Replacements in a nanobody directed at a DUF2283 protein

Target, a DUF2283 domain-containing protein from Chloroflexota: MEQVKVYYDPVGNSLTVWFGEPTREDVSTMVTDDLVVMKDKEGRVIGVEKLFFAAQPGTLRVQFETLTSALDALTK

Starting nanobody: QVQLQESGGGLVQPGGSLRLSCAASGSISSKNPMGWYRQTPGNQRELVATISSRGSPAYADSLKGRFTISRENAENTVYLQMNSLKPEDTAIYYCKYRQVSDDGSMYVYWGQGTQVTVSS

The predicted pose of the binder on its target:
Amino acid sequence: MEQVKVYYDPVGNSLTVWFGEPTREDVSTMVTDDLVVMKDKEGRVIGVEKLFFAAQPGTLRVQFETLTSALDALTK
Amino acid sequence: QVQLQESGGGLVQPGGSLRLSCAASGSISSKNPMGWYRQTPGNQRELVATISSRGSPAYADSLKGRFTISRENAENTVYLQMNSLKPEDTAIYYCKYRQVSDDGSMYVYWGQGTQVTVSS
């Protein structure tokens, strides 16, 4: 449930990030020429697709960092 | 396990119309969105139109008013009606089907493409 899923499509040259279950998608909207936003029935954003996103094989890197917070400061 | 069959492309004069069809078969669910993309040589695929499982369409802004996407859920077929065609609409048009399996994995299927050429 508390999961972020990232999909890279090397054929379509796009990167999709889901913040909620993809099966809940009700509508998608082009916000810009290169960004699609997927929403559920309540209008909440549950995913985004970045178009025109091409990476050479093996060069795509994802960096995850949690910004400094009271909880993070206590656990480090 | 999903096959996409595109049809309806061809040569047309400026101002003309074409209707593209894409039929999805195999392990298909009516809850999966479908869409149309296009690609010109030297460029990446751009979104033309998408339609949700509930029939809600979305379009690239530059194509608004000239293209209409629709869906026949009983046969998992999506259509693209293209009117007032211009030479800049010349491209290979690809159908896309996005599926989420029972295990939560997302799969994307592309058709082989259909050529649309707008030339006098």
């Amino acid at each position: 449930m508390e999961q972020v899923k990232v999909y890279y499509d090397p054929v379509g040259n796009s990167l999709t990030v889901w913040f909620g279950e993809p099966t809940r998608e009700d509508v998608s909207t082009m916000v810009t020429d290169d960004l699609v936003v997927m929403k559920d029935k309540e209008g909440r954003v549950i995913g985004v697709e970045k178009l025109f996103f091409a990476a050479q094989p093996g060069t795509l890197r994802v960096q995850f960092e949690t910004l400094t917070s009271a909880l993070d400061a206590l656990t480090k | 396990q999903v096959q996409l069959q595109e049809s309806g492309g061809g040569l047309v004069q400026p101002g003309g119309s074409l209707r593209l069809s894409c039929a999805a078969s195999g392990s298909i669910s009516s809850k999966n969105p479908m869409g149309w993309y296009r690609q010109t040589p030297g460029n990446q695929r751009e979104l033309v139109a998408t339609i949700s499982s509930r029939g809600s369409p979305a379009y690239a802004d530059s194509l608004k008013g000239r293209f209409t996407i629709s869906r026949e859920n009983a046969e998992n077929t999506v259509y693209l009606q293209m009117n007032s065609l211009k030479p800049e609409d010349t491209a290979i048009y690809y159908c896309k089907y996005r599926q989420v399996s029972d295990d939560g994995s997302m799969y994307v299927y592309w058709g082989q493409g259909t050529q649309v050429t707008v030339s006098s």

The site consists of target strands bearing K5, Y7, T16, W18, D26 to M30 and E49, with adjoining loops and the helical P22 and T23. Both chains are numbered sequentially, without an antibody scheme. Every structure and binding outcome here is computed, not measured. Each candidate carries replacements in the binder and is compared with the reference, the best design so far, initially the starting nanobody.

Candidate 1. M106K is predicted to be unfavorable for binding. In the reference, CDR3 residue M106 lies against target Y7, T16 and W18, and its backbone hydrogen-bonds to Y7. The lysine variant cannot be placed reliably on the target. Lysine is as flexible as methionine, but its charged tip probably suits this largely aromatic patch poorly.

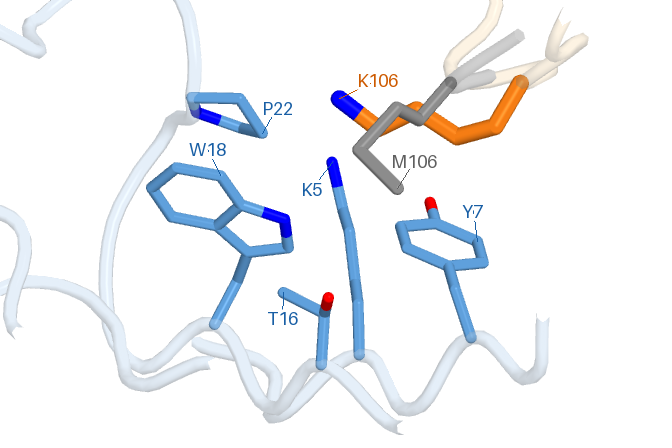
M106K beside target Y7, T16 and W18, with the old side chain gray, the new one orange and target residues blue. Dashes in these pictures mark polar contacts in a single prediction; the discussion ignores those that don't recur across predictions.

Candidate 2. When R98L+M106F is introduced, the modelled complex is much weaker, and its arrangement is uncertain. In CDR3, R98 normally rests on target W18 and forms a salt bridge with target E25, which leucine cannot do. Phenylalanine keeps position 106 hydrophobic but may be too rigid for the methionine's space. Either change could be responsible.

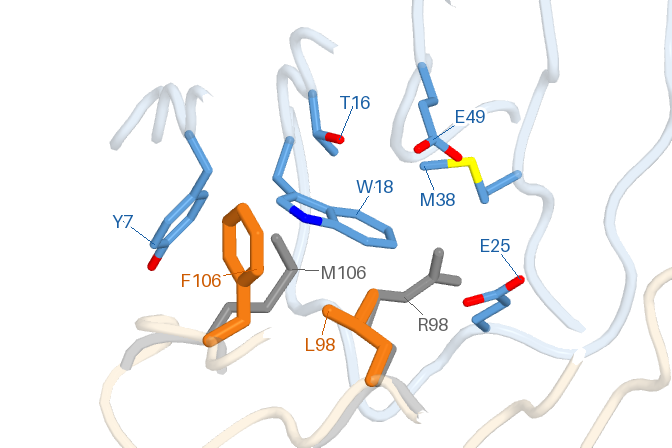
R98L+M106F laid onto the reference pose, near target Y7, T16, W18 and E25.

Candidate 3. If G104Q is engineered into the binder, the target is expected to find it an essentially unchanged partner. This CDR3 position keeps its backbone hydrogen bond to target K5 and adds one to Y7. Main-chain bonding evidently does not require glycine here, but the extra bond brings no clear benefit, and G104 stays.

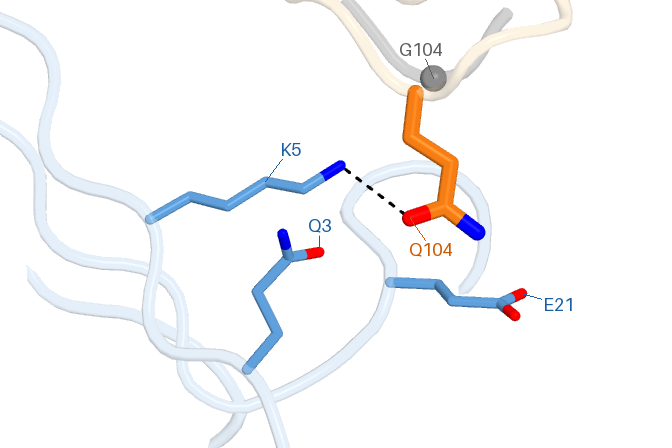
G104Q near target Q3, K5 and E21.

Candidate 4. Introduced into the reference, S52A+K96D produces a large predicted loss in binding, with no dependable docking arrangement. S52 in CDR2 only grazes target D26 and V27, whereas K96 in CDR3 forms a salt bridge with target E49. Replacing that pair with two like charges is the likelier cause, though it is not tested alone.

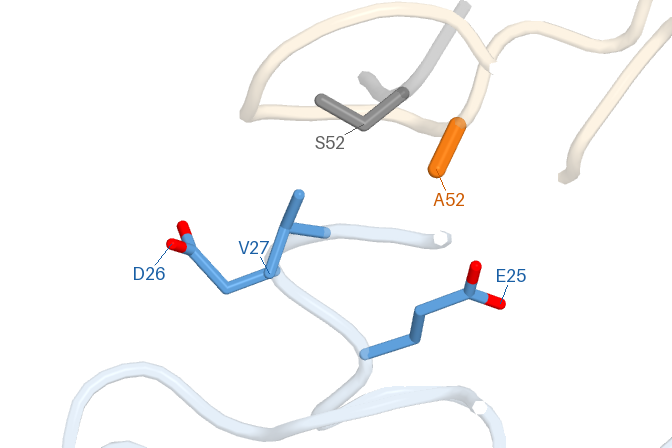
S52A near target E25, D26 and V27.

Candidate 5. In the S56N+G104L variant, the binder's modelled hold on the target is weaker. S56 in CDR2 has only a glancing contact with target V27, and G104 supplies the backbone bond to target K5. Since position 104 accepts glutamine, size alone is a poor explanation. With the variant's placement unresolved, the contacts do not identify a cause.

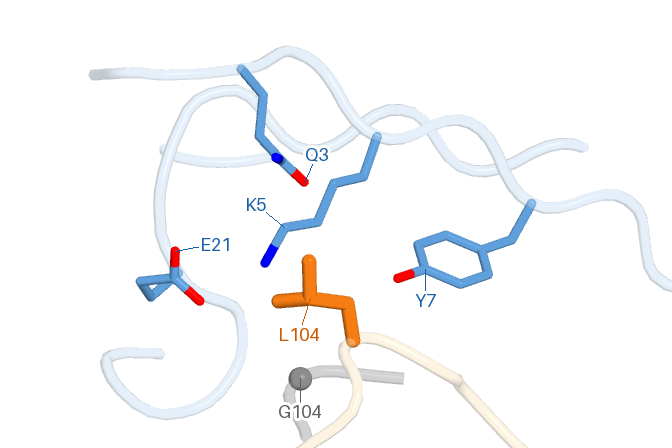
G104L near target Q3, K5, Y7 and E21.

Candidate 6. S53G+V108E is evaluated for its effect on binding, and the computed call is unfavorable. No trustworthy complex emerges. S53 in CDR2 has no persistent target contact, while V108 in CDR3 brushes target D9. Glutamate could repel that aspartate, and glycine could loosen CDR2; the two effects cannot be separated.

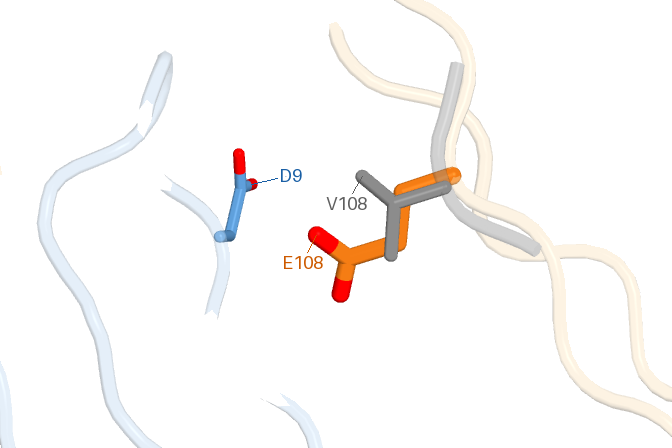
V108E beside target D9.

Candidate 7. V100I is predicted to be favorable for binding. The CDR3 valine sits against target P22 and T23; isoleucine keeps both contacts and also reaches W18. One extra carbon appears to fill this nonpolar corner better while preserving the branched shape. This candidate becomes the reference.

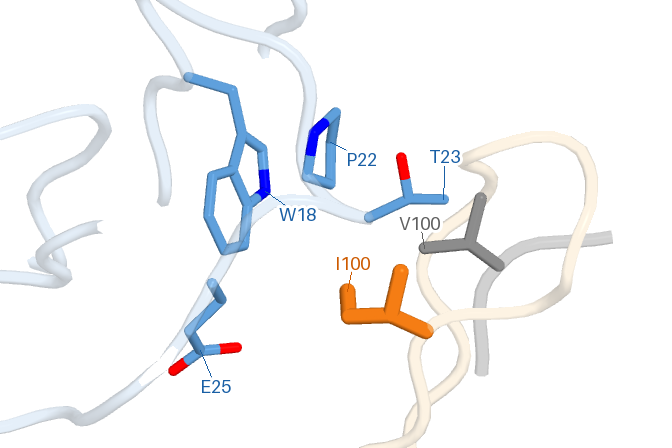
V100I among target W18, P22, T23 and E25.

Candidate 8. With P33V+A58I introduced, the modelled complex is tighter. In CDR2, A58 scarcely reaches target M30, but isoleucine spreads across S28, T29 and M30. In CDR1, position 33 loses its faint contact with target S28. Binder K31 now meets target T23 and hydrogen-bonds to the E25 backbone, while binder R98 leaves target W18. The larger hydrophobic contact at 58 is a plausible contributor, but removing the proline may also reshape CDR1. Both replacements enter the reference.

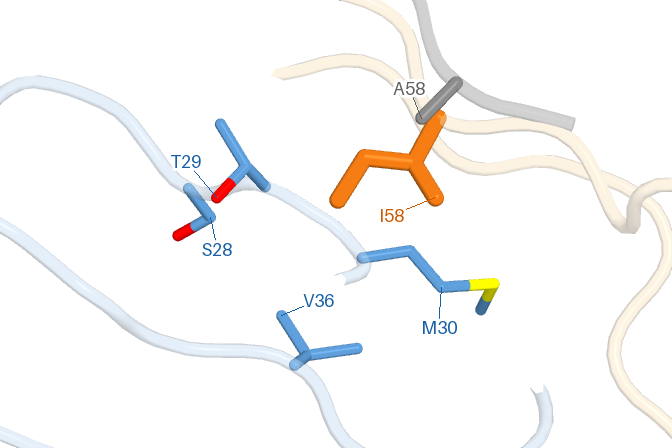
A58I near target S28, T29, M30 and V36, with the earlier binder laid onto the variant's pose.

Candidate 9. If Y59D+R98G is engineered in, the target is expected to find the binder a far looser partner. Y59 in CDR2 is only marginally in contact with target M30. Glycine at 98 removes the salt bridge to target E25 and may make CDR3 floppier, while aspartate adds negative charge near an acidic target. The pose is undetermined, and both may contribute.

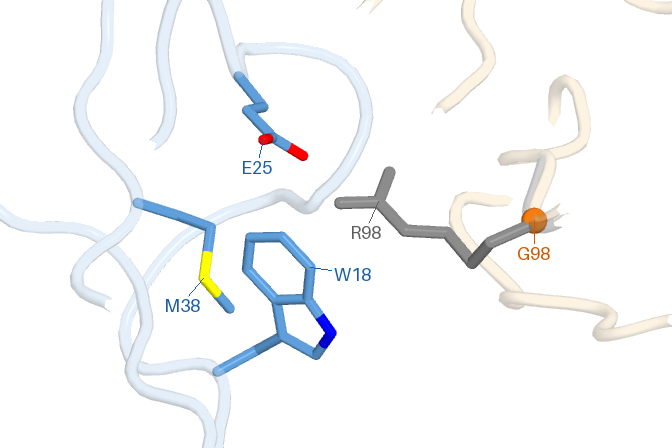
R98G near target W18, E25 and M38.

Candidate 10. Introduced into the reference, S56K+M106A produces a large computed loss in binding and leaves the docking uncertain. Position 56 is peripheral, just brushing target V27. Alanine at 106 is too short to cover target Y7, T16 and W18 as methionine does, so an underfilled patch is the more probable cause.

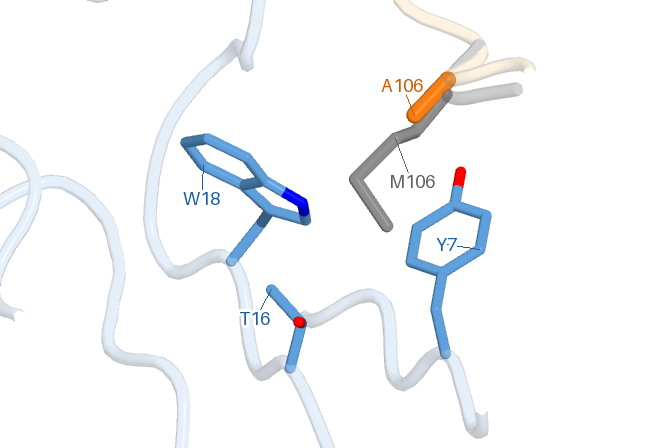
M106A near target Y7, T16 and W18.

Candidate 11. In the I58L+R98M variant, the predicted hold on the target is much weaker, without a settled binding mode. Leucine shifts the branch point of the side chain covering target S28 to M30. Methionine retains much of arginine's length but cannot pair with target E25. Alongside candidates 2 and 9, this suggests that the charge at 98 matters, although a second replacement accompanies its removal each time.

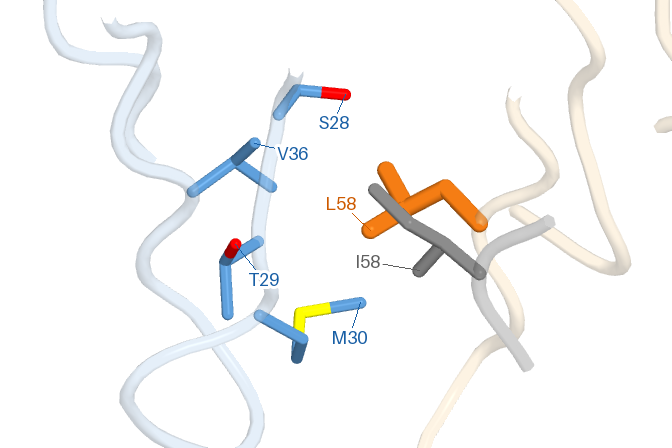
I58L near target S28, T29, M30 and V36.

Candidate 12. For I58Y+S105Y, the computed verdict on binding is unfavorable. Tyrosine at 58 retains target M30 but gives up S28 and T29. At 105 in CDR3, tyrosine only skims target K5 and Y7, as serine does. The contacts therefore point to position 58, where a flat ring seems to fit the strand less well than isoleucine.

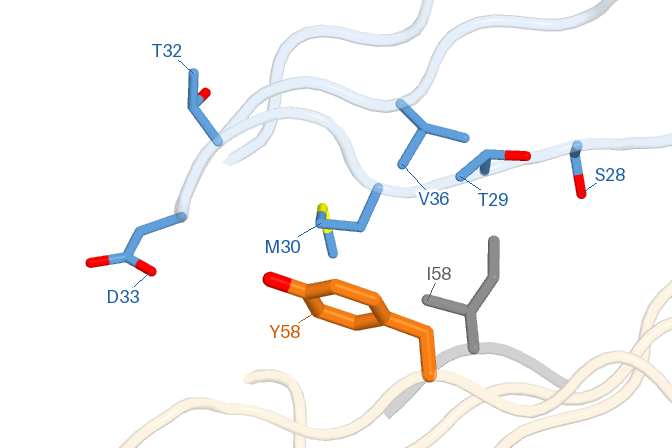
I58Y near target S28, T29, M30 and V36.

Candidate 13. S56K+S105N is predicted to be neutral for binding. Lysine at 56 lies more fully against target V27, and asparagine at 105 turns a slight contact into a hydrogen bond with target Y7. These additions yield no net gain and are not kept. Tolerance of S56K here strengthens the case against M106A in candidate 10.

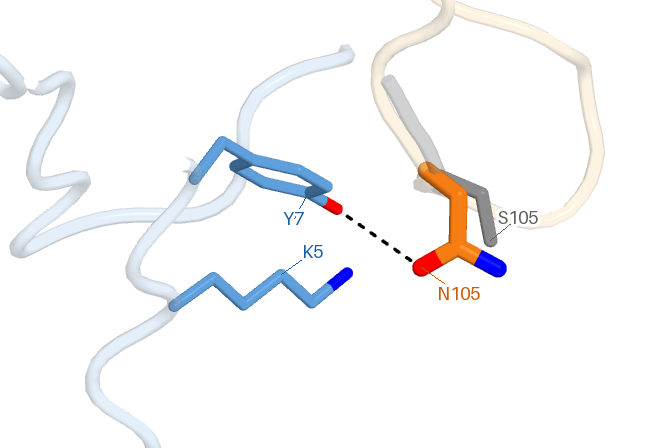
S105N beside target K5 and Y7.

Candidate 14. When I58Y+V108H is introduced, the modelled complex is much weaker. Tyrosine again contacts only target M30. Histidine at 108 presses more closely on target D9 than valine does, but binder framework residue E46 loses target F52. The loss exceeds that of candidate 12, so histidine may disturb the neighboring framework contacts.

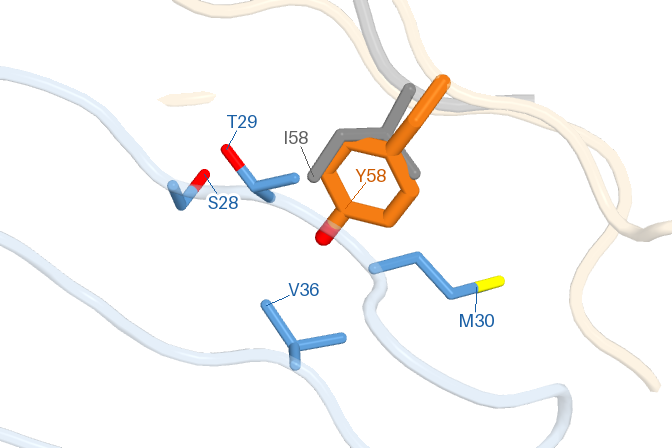
I58Y with target S28, T29, M30 and V36.

Candidate 15. If S56D+S101A is engineered in, the target is expected to find the binder much the same partner. Aspartate at 56 grazes target D26 as well as V27, and alanine at 101 in CDR3 remains, like serine, at the fringe of target T23. Position 56 has now accepted either charge, consistent with an exposed rim location. The reference stands.

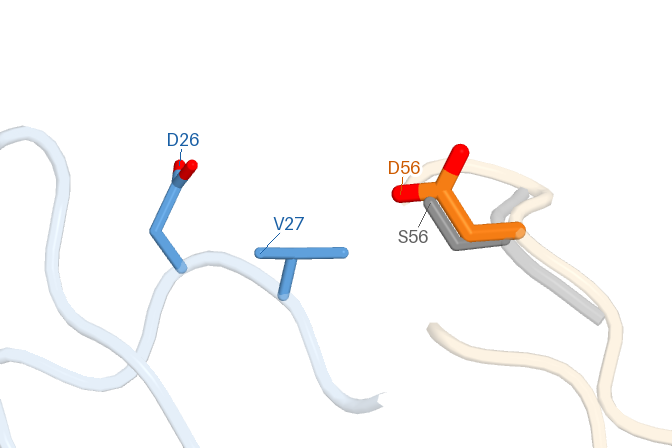
S56D beside target D26 and V27.

Candidate 16. Introduced into the reference, V33R+P57I produces a predicted gain in binding. Neither old residue contacts the target consistently. Arginine at 33 lightly touches target E25 and S28, and isoleucine at 57 in CDR2 brushes S28. Elsewhere, binder S56 gains a hydrogen bond to the target S28 backbone, and binder Q44 engages target F52. Against this, binder K31 loses its bond to target E25, binder R45 leaves target V11, and binder R54 approaches the like-charged target K41. Arginine may suit the acidic surroundings, and removing the proline may let CDR2 settle against the strand, but neither is isolated. Both are carried forward.

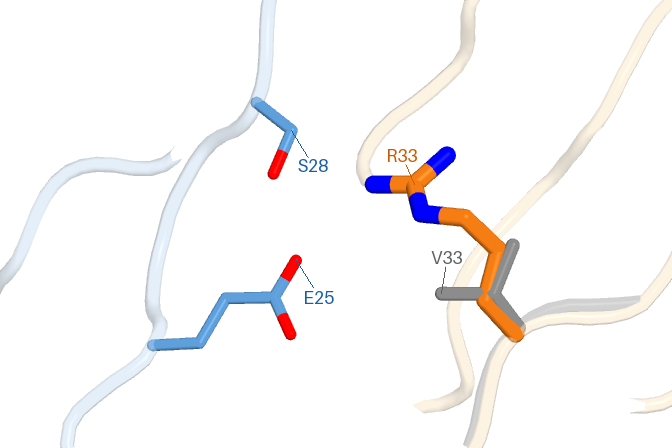
V33R near target E25 and S28.

Candidate 17. In the D102G variant, the computed hold on the target is about unchanged. Both residues at this CDR3 position make only slight contact with target T23, suggesting that the aspartate contributes little. Binder K31 gains a hydrogen bond to the T23 backbone without evident benefit, and D102 is retained.

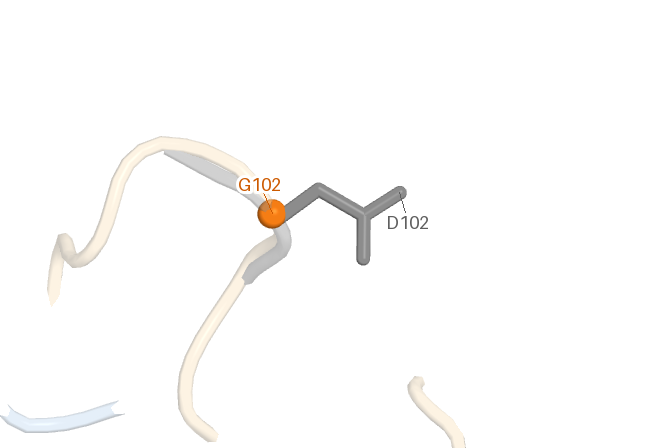
D102G, with no target residue close enough to be drawn.

Candidate 18. R33F+R54D is assessed for its effect on binding, and the predicted call is unfavorable. Phenylalanine at 33 lies against target E25 but offers no complementary charge. In CDR2, aspartate at 54 loses arginine's packing and salt bridge with target D26, though it also removes the like-charge approach to K41. Binder K31, S56 and I58 lose contacts with target T23, S28 and V36, respectively. Removing two positive charges from this acidic edge probably loosens it as a whole. Neither replacement is kept.

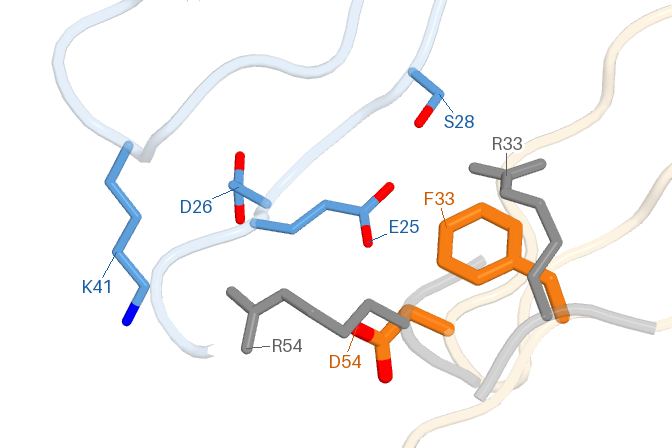
R33F+R54D near target E25, D26, S28 and K41.

The best design overall is candidate 16, which differs from the start by P33R+P57I+A58I+V100I. It is predicted to bind far better than the starting nanobody, with a confidently modelled interface.

Final sequence: QVQLQESGGGLVQPGGSLRLSCAASGSISSKNRMGWYRQTPGNQRELVATISSRGSIIYADSLKGRFTISRENAENTVYLQMNSLKPEDTAIYYCKYRQISDDGSMYVYWGQGTQVTVSS

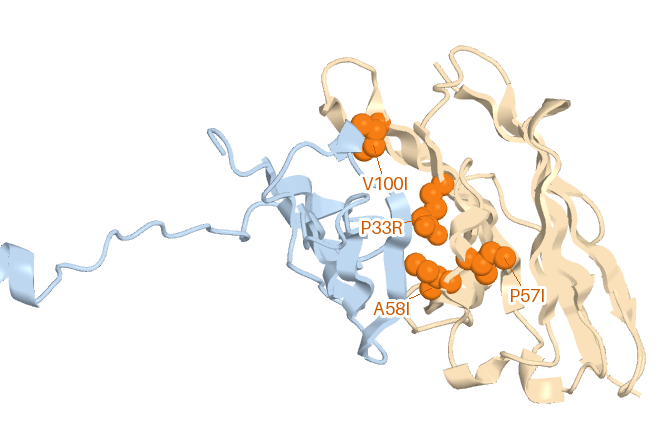
The final complex, with the target pale blue, the binder pale orange and side chains that differ from the start as orange spheres.

The predictions favor a binder with well-fitted nonpolar side chains at three places: methionine at 106 over target Y7, T16 and W18, isoleucine at 100 against target P22 and T23, and isoleucine at 58 over target S28, M30 and V36. They also favor positive partners for the target's acids, with binder R54 at D26, K96 at E49 and R98 at E25, although this evidence comes from paired replacements. R33 and I57 are favored as a pair.

The backbone of binder positions 104 and 106 anchors CDR3 to target K5 and Y7. The unvaried framework completes the interface: binder Q44 and E46 meet target F52, L47 meets target M30 and L51, and W110 meets target D9, V11 and G12.

The predictions argue against charge or a much shorter side chain at 106, tyrosine at 58, and removal or reversal of the salt-bridging charges; glutamate and histidine at 108 are also suspect. Rim positions 56, 101, 102 and 105 tolerate the changes in the neutral candidates, but added contacts there do not by themselves improve predicted binding.